The target is gluconokinase, an enzyme that phosphorylates gluconate. The site is a patch of helices and adjoining loops, where exposed hydrophobic side chains and backbone groups lie among charged residues. All structures and binding outcomes here are predicted, and none is measured.

Target sequence: MKLILVMGVSSSGKSTIASLLSDSFNANHTSKPSTFSTFMDADTYHPASNLAKMSSGIPLTDTDRIPWLTHINTVVKQQTSDIVVLGCSALKRGYRDILKDGVDKFVIVYLEGGEEVLRRRIEGRKGHFMKANMLTSQLATLEVPTSDEASQLITVNIDQSMESIVKEIESQLGI

Starting minibinder, 69 residues: SREEEERKEELVPEIPRTYKKVLKILIERGDEEKLEILGEWEKEYLMNGDILTVKQMEEFVKAMRDLVQ

Computed backbone of the complex, before any changes:
């Protein structure tokens, strides 16, 4: 089983890209007894202890993220599909190390964008204050992935359409 | 700094208190659009707010209060 991690800051489009990429894999492998590709959104896999902490109004810390990332890794390894496409910010190398533990092949898709491009993606939408407020801190937290972390590192600039981003990813994957 | 850490310790409980006050007001007004906005802000804060600076936390408190002005 191959794990494809689609990562980037919260405004980079990682969940949308991961979902579209997984849909494309499945469109090319119809009529199978099992699903060829599974999409996972990391934000939906928090353990109950983290959900309880958040429901009490307390934000998660790095200590709380370890069991969350470990849980995601467990769920990934339980999938029966040939590919798992995971959308996760995964801003630190240590987080990516947890996510890849014990998978057969690990690919990173890094959605790269400068602060100006990312702010333009956020601008113009009412209610997106928090994403704009956090952007500088997320970019400061980001440990840009390096090729030694995965069997393949694909870096794609986000200053293009979602369709173009998916096509560039597929081209580098050889599909 | 020591002053920055002390301010952060004050902001940690202030944020949920402000959220609850603003939430109550928006519910009383039936302002569904602002309720959705506030809910999205709180979710992002709870998942990622530990990386915020003191200035960013203060901006969040102000932004919540501004919703009900």
């Amino acid at each position: 089983m191959k794990l494809i991690l689609v990562m980037g800051v919260s405004s980079s489009g990682k969940s949308t890209i991961a979902s579209l990429l997984s849909d494309s894999f499945n469109a090319n492998h119809t009529s199978k007894p099992s699903t060829f590709s599974t999409f996972m959104d990391a934000d939906t896999y928090h353990p109950a202890s983290n959900l309880a902490k958040m429901s009490s109004g307390i934000p998660l810390t790095d200590t709380d993220r370890i069991p969350w990332l470990t849980h995601i890794n467990t769920v990934v390894k339980q999938q029966t599909s040939d590919i798992v496409v995971l959308g996760c910010s995964a801003l630190k190398r240590g987080y990516r190390d947890i996510l890849k533990d014990g998978v057969d092949k690990f690919v990173i898709v890094y959605l790269e964008g400068g602060e100006e491009v990312l702010r333009r993606r956020i601008e113009g939408r009412k209610g997106h204050f928090m994403k704009a407020n956090m952007l500088t801190s997320q970019l400061a937290t980001l440990e840009v992935p390096t090729s030694d972390e995965a069997s393949q590192l694909i870096t794609v600039n986000i200053d293009q359409s979602m369709e173009s981003i998916v096509k560039e990813i597929e081209s580098q994957l050889g599909i | 700094s020591r002053e920055e850490e002390e301010r952060k310790e004050e902001l940690v409980p202030e944020i949920p208190r402000t959220y609850k006050k603003v939430l109550k007001i928006l519910i009383e007004r039936g302002d569904e659009e602002k309720l959705e906005i506030l809910g999205e802000w709180e979710k992002e804060y709870l998942m990622n707010g530990d990386i915020l600076t003191v200035k960013q936390m203060e901006e969040f408190v102000k932004a919540m209060r501004d919703l009900v002005q």

One side of the site includes target Met54, the loop from Gly57 to Thr61, and Arg65. The other runs from Lys126 through Phe129, Met130 and Met134 to Thr141. Each round modifies the baseline, the best design so far, and is compared with it.

## Round 1: N48A

N48A, in the binder's second helix, gives a predicted loss. Both asparagine and alanine touch target Met134, but binder Glu44 loses its contact with that methionine. Thinner packing there may outweigh new contacts with target Lys126 and Lys131. Asn48 stays.

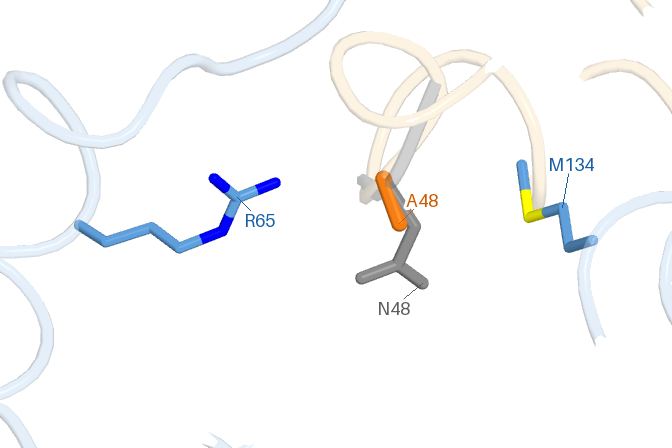
N48A beside target Arg65 and Met134, with the old side chain gray, the new one orange and target residues blue. Throughout, dashed lines are the polar contacts of just the one model drawn; the discussion ignores those that don't recur across predictions.

## Round 2: Y45H

Y45H comes out far behind in the prediction. Tyr45, on the binder's second helix, rests against target Pro59, and the histidine variant cannot be placed reliably. A smaller, more polar ring may be a poorer partner for proline, and the replacement is dropped.

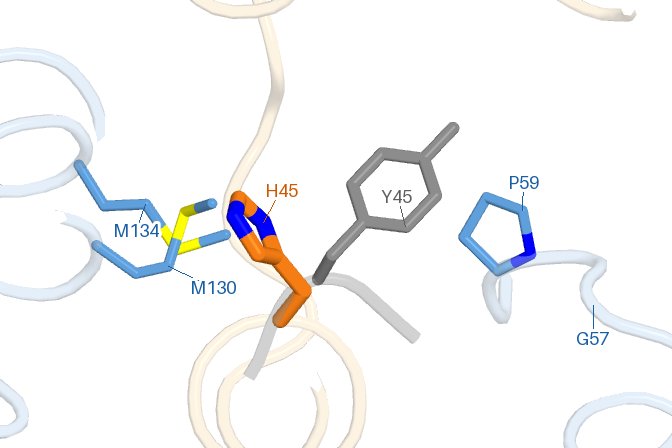
Y45H overlaid on the baseline pose, with target Gly57, Pro59, Met130 and Met134.

## Round 3: E44K+E59N

The predicted effect of E44K+E59N is strongly negative. In the baseline, binder Glu44 forms a salt bridge with target Lys131, while Glu59, on the third helix, touches target Phe129. The variant has no dependable pose. Repulsion between lysines is a plausible cause, though neither replacement is tested alone. Both are discarded.

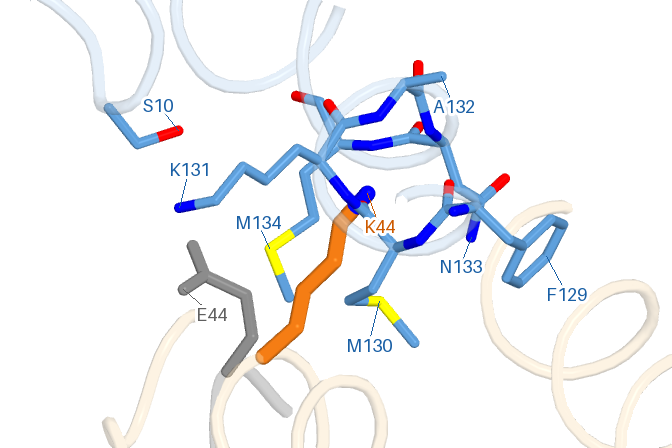
E44K overlaid on the baseline pose, near target Phe129, Met130, Lys131 and Met134.

## Round 4: I37Y

I37Y is expected to reduce affinity. Binder Ile37, in the second helix, lies against target Gly127, where a tyrosine ring may be too bulky so close to the backbone. The variant's placement is too uncertain to confirm this. Isoleucine remains.

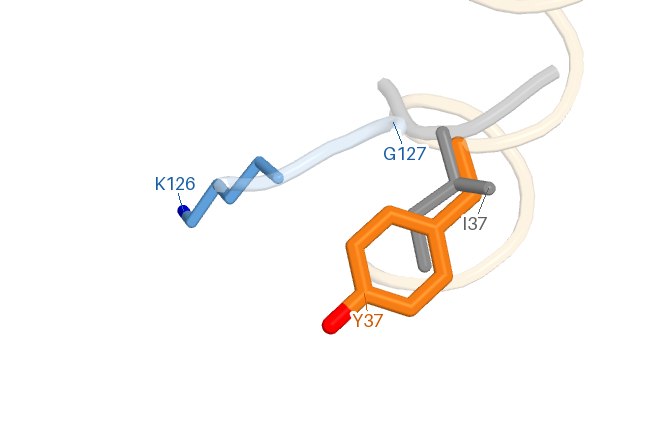
I37Y beside target Lys126 and Gly127.

## Round 5: F60R

F60R brings a large predicted loss. From the third helix, binder Phe60 nestles against target Phe129 and Met130. Arginine yields no reliable pose, probably because its charge is ill suited to this hydrophobic patch. The baseline is unchanged.

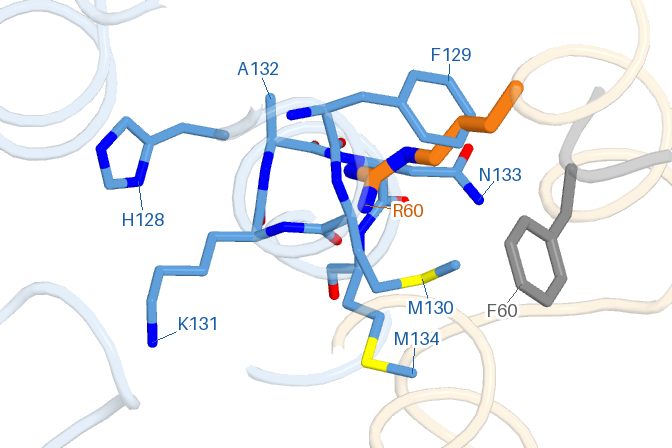
F60R overlaid on the baseline pose, with target His128 through Met134.

## Round 6: L46R

With L46R, the design comes out behind in the prediction. Binder Leu46, in the second helix, fits against target Met54, Gly57 and Ile58, and its backbone hydrogen-bonds to that of target Leu60. Arginine's contacts are uncertain, but a long, charged side chain presumably fills this nonpolar space less well. Leucine is kept.

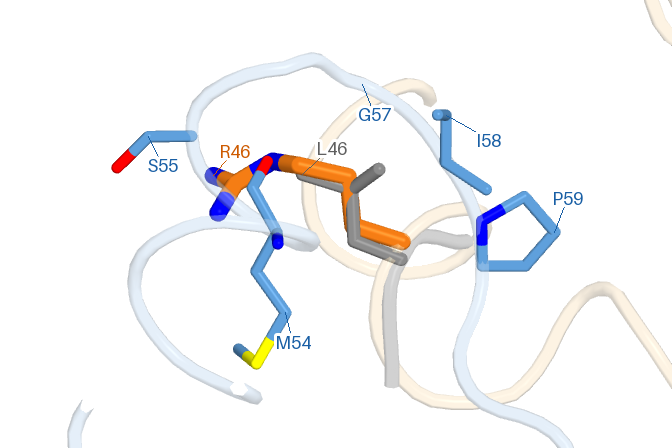
L46R among target Met54, Ser55, Gly57, Ile58 and Pro59.

## Round 7: Y45F+A63F

Y45F+A63F is expected to reduce affinity sharply. The pair removes a hydroxyl near target Pro59 and adds a large ring where binder Ala63, in the third helix, meets target Phe129. No trustworthy pose emerges. Crowding at position 63 is plausible, but the lost hydroxyl may also matter. Neither is retained.

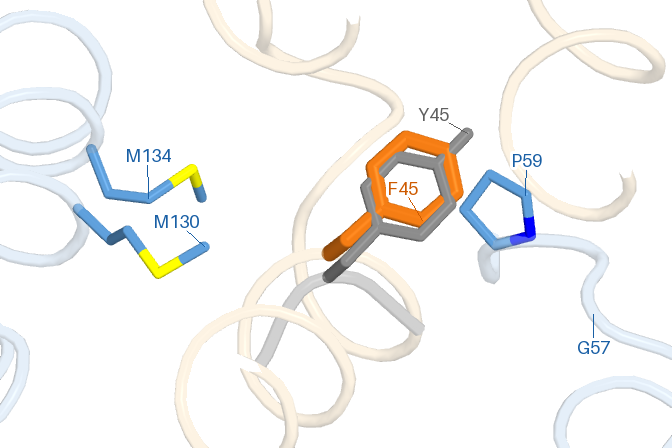
Y45F with target Gly57, Pro59, Met130 and Met134.

## Round 8: M47L+E59D

M47L+E59D gives a predicted gain. Binder Met47, in the second helix, touches target Asp43; leucine instead meets target His46 and Met54, keeping the backbone hydrogen bond to target Arg65. Binder Asp59 touches target Phe129 just as glutamate does. Leucine's less polar surroundings may explain the result, although the two effects cannot be separated. Both replacements enter the baseline.

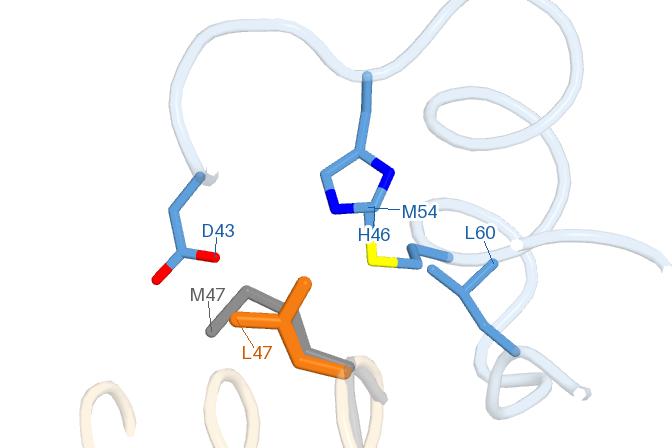
M47L among target Asp43, His46, Met54 and Leu60.

## Round 9: L46P+D59E

For L46P+D59E, the predicted effect is strongly negative. The variant cannot be positioned with confidence. D59E only restores the starting residue beside target Phe129, so proline is the likelier cause: it lacks a backbone NH, can distort helices, and could disrupt both the pairing with target Leu60 and the packing around target Met54. The pair is dropped.

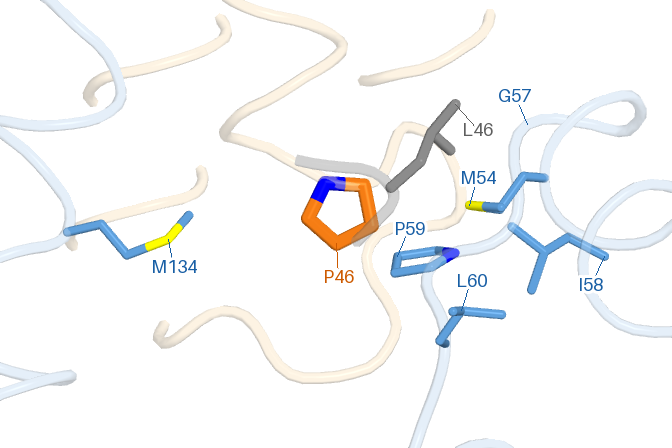
L46P overlaid on the baseline pose, near target Met54, Gly57, Ile58 and Leu60.

## Round 10: P16H

P16H comes out far ahead in the prediction. Pro16, in the binder's first helix, has no consistent contact with the target, whereas histidine reaches target Ser56 and Gly57. Binder Val12 also gains contact with target Ile58 and Pro59, so this helix now joins the interface. Removing proline may additionally steady the helix. His16 is carried forward.

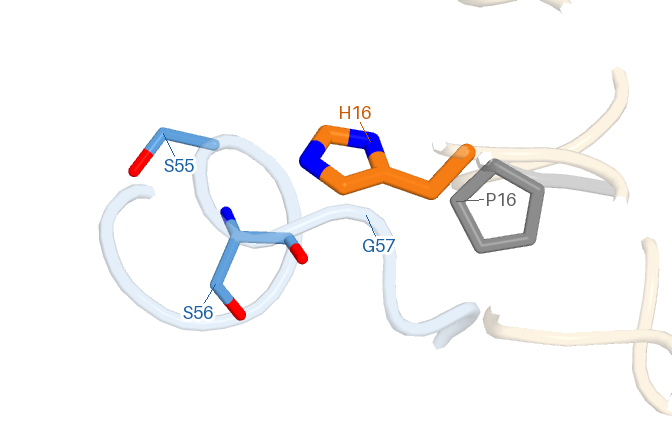
P16H beside target Ser55, Ser56 and Gly57.

## Round 11: H16N+Y45F

H16N+Y45F results in a predicted loss. Binder Asn16 hydrogen-bonds to the backbone of target Gly57 but lacks histidine's contact with target Ser56, and binder Val12 loses target Ile58. Binder Phe45 still rests on target Pro59. The new hydrogen bond may not repay the lost packing, though Y45F could share the blame. The baseline stands.

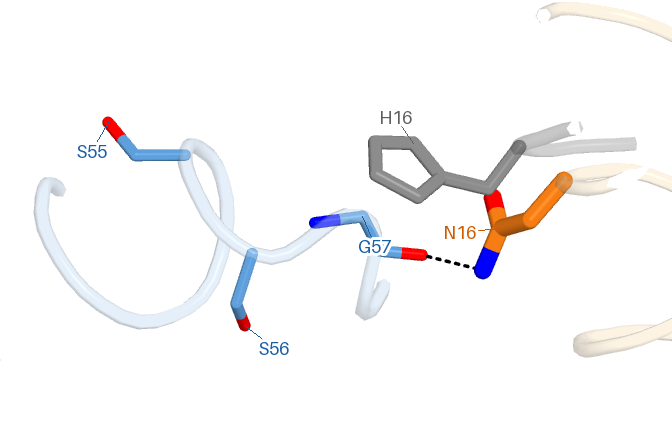
H16N beside target Ser55, Ser56 and Gly57.

## Round 12: V12I+I27E

V12I+I27E, both in the first helix, is expected to enhance affinity. Like valine, binder Ile12 touches target Ile58 and Pro59, perhaps more fully with its extra carbon. Position 27 has no lasting target contact before or after, while binder Glu33 gains a salt bridge to target Lys126. The contacts do not settle which replacement matters. Both join the baseline.

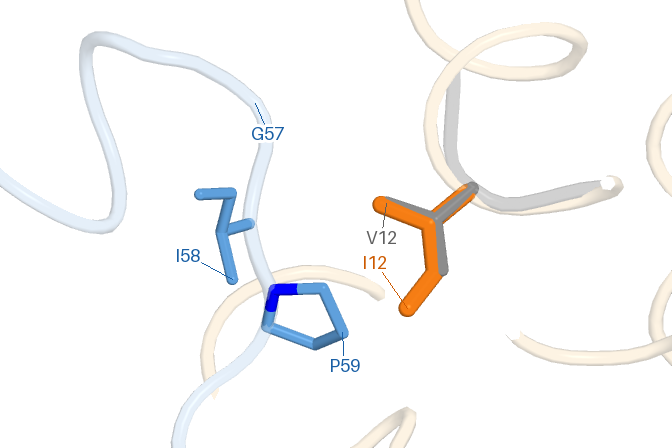
V12I beside target Gly57, Ile58 and Pro59.

## Round 13: I12L+F60I

I12L+F60I comes out behind in the prediction. Binder Leu12 keeps target Pro59 but loses Ile58. Binder Ile60 leaves target Phe129 and Met130 and only grazes Asn133. Binder Trp41 also loses its contact with target Phe129 and its hydrogen bond to Gly127, suggesting that Phe60 supports a shared aromatic cluster. New polar contacts elsewhere apparently fall short, and neither replacement is kept.

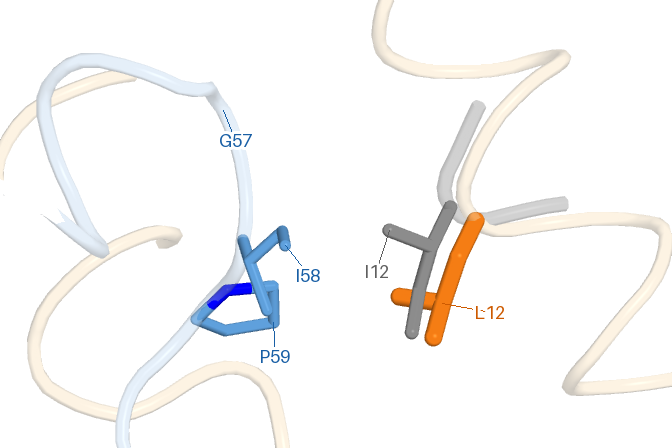
I12L beside target Gly57, Ile58 and Pro59.

## Round 14: I37V+F60L

The predicted effect of I37V+F60L is negative. Binder Ile37 now touches target Lys126 and Gly127, while valine reaches only Lys126. Binder Leu60 still meets target Phe129 and Met130, but the backbone of binder Gln56 loses a hydrogen bond to target Asn133. Either smaller side chain may loosen the fit. Both are set aside.

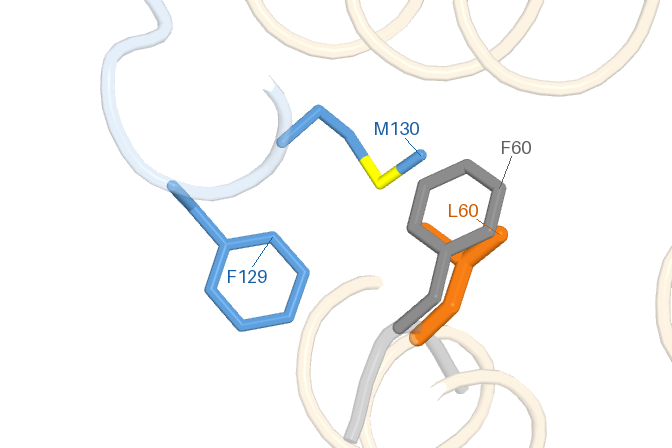
F60L against target Phe129 and Met130.

## Round 15: I12V+F60Y

I12V+F60Y comes out about level in the prediction. Binder Val12 retains target Ile58 and Pro59, and binder Tyr60 retains target Phe129 and Met130. Preserving side-chain shape seems to be tolerated, although opposing effects could cancel. The baseline is not replaced.

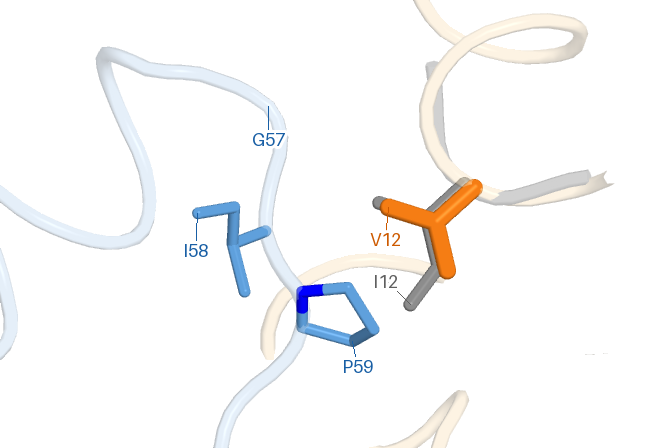
I12V beside target Gly57, Ile58 and Pro59.

## The resulting design

The best design comes from round 12 and carries V12I+P16H+I27E+M47L+E59D. It shows a large predicted gain over the start, with a confidently modelled interface.

Final sequence: SREEEERKEELIPEIHRTYKKVLKILEERGDEEKLEILGEWEKEYLLNGDILTVKQMEDFVKAMRDLVQ

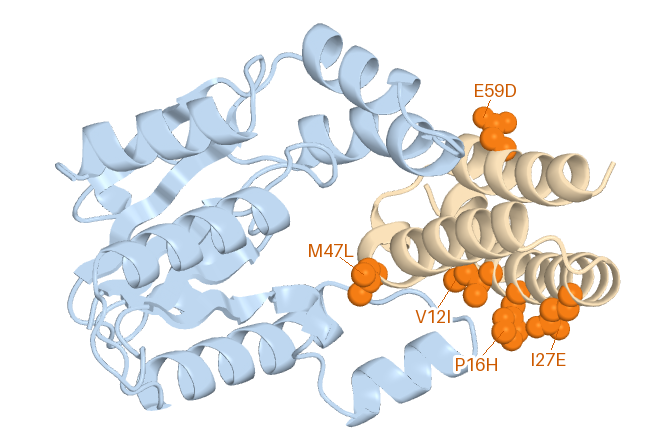
The final complex, with the target pale blue, the binder pale orange and side chains that differ from the start as orange spheres.

## What the target wants

Around target Met54 and the following loop, the predictions favor close packing: binder Tyr45 against the proline, leucines at 46 and 47, and a first helix contributing His16 and a beta-branched residue at 12. Binder Leu47 and Ile12 arrive with Asp59 and Glu27 respectively, so their individual value is uncertain.

Around target Phe129 and Met130, they favor binder Trp41 with an aromatic ring at 60, flanked by Ile37 and a small Ala63, and with Asn48 against target Met134. Binder Glu33, Glu44 and Asp50 supply acidic partners for target Lys126, Lys131 and Arg65. Support for binder positions 33, 41 and 50 rests on modelled contacts alone.

The predictions disfavor arginine at binder positions 46 and 60, histidine at 45, tyrosine at 37, alanine at 48 and proline at 16. Paired replacements also caution against proline at 46, lysine at 44, bulk at 63 and aliphatic side chains at 60.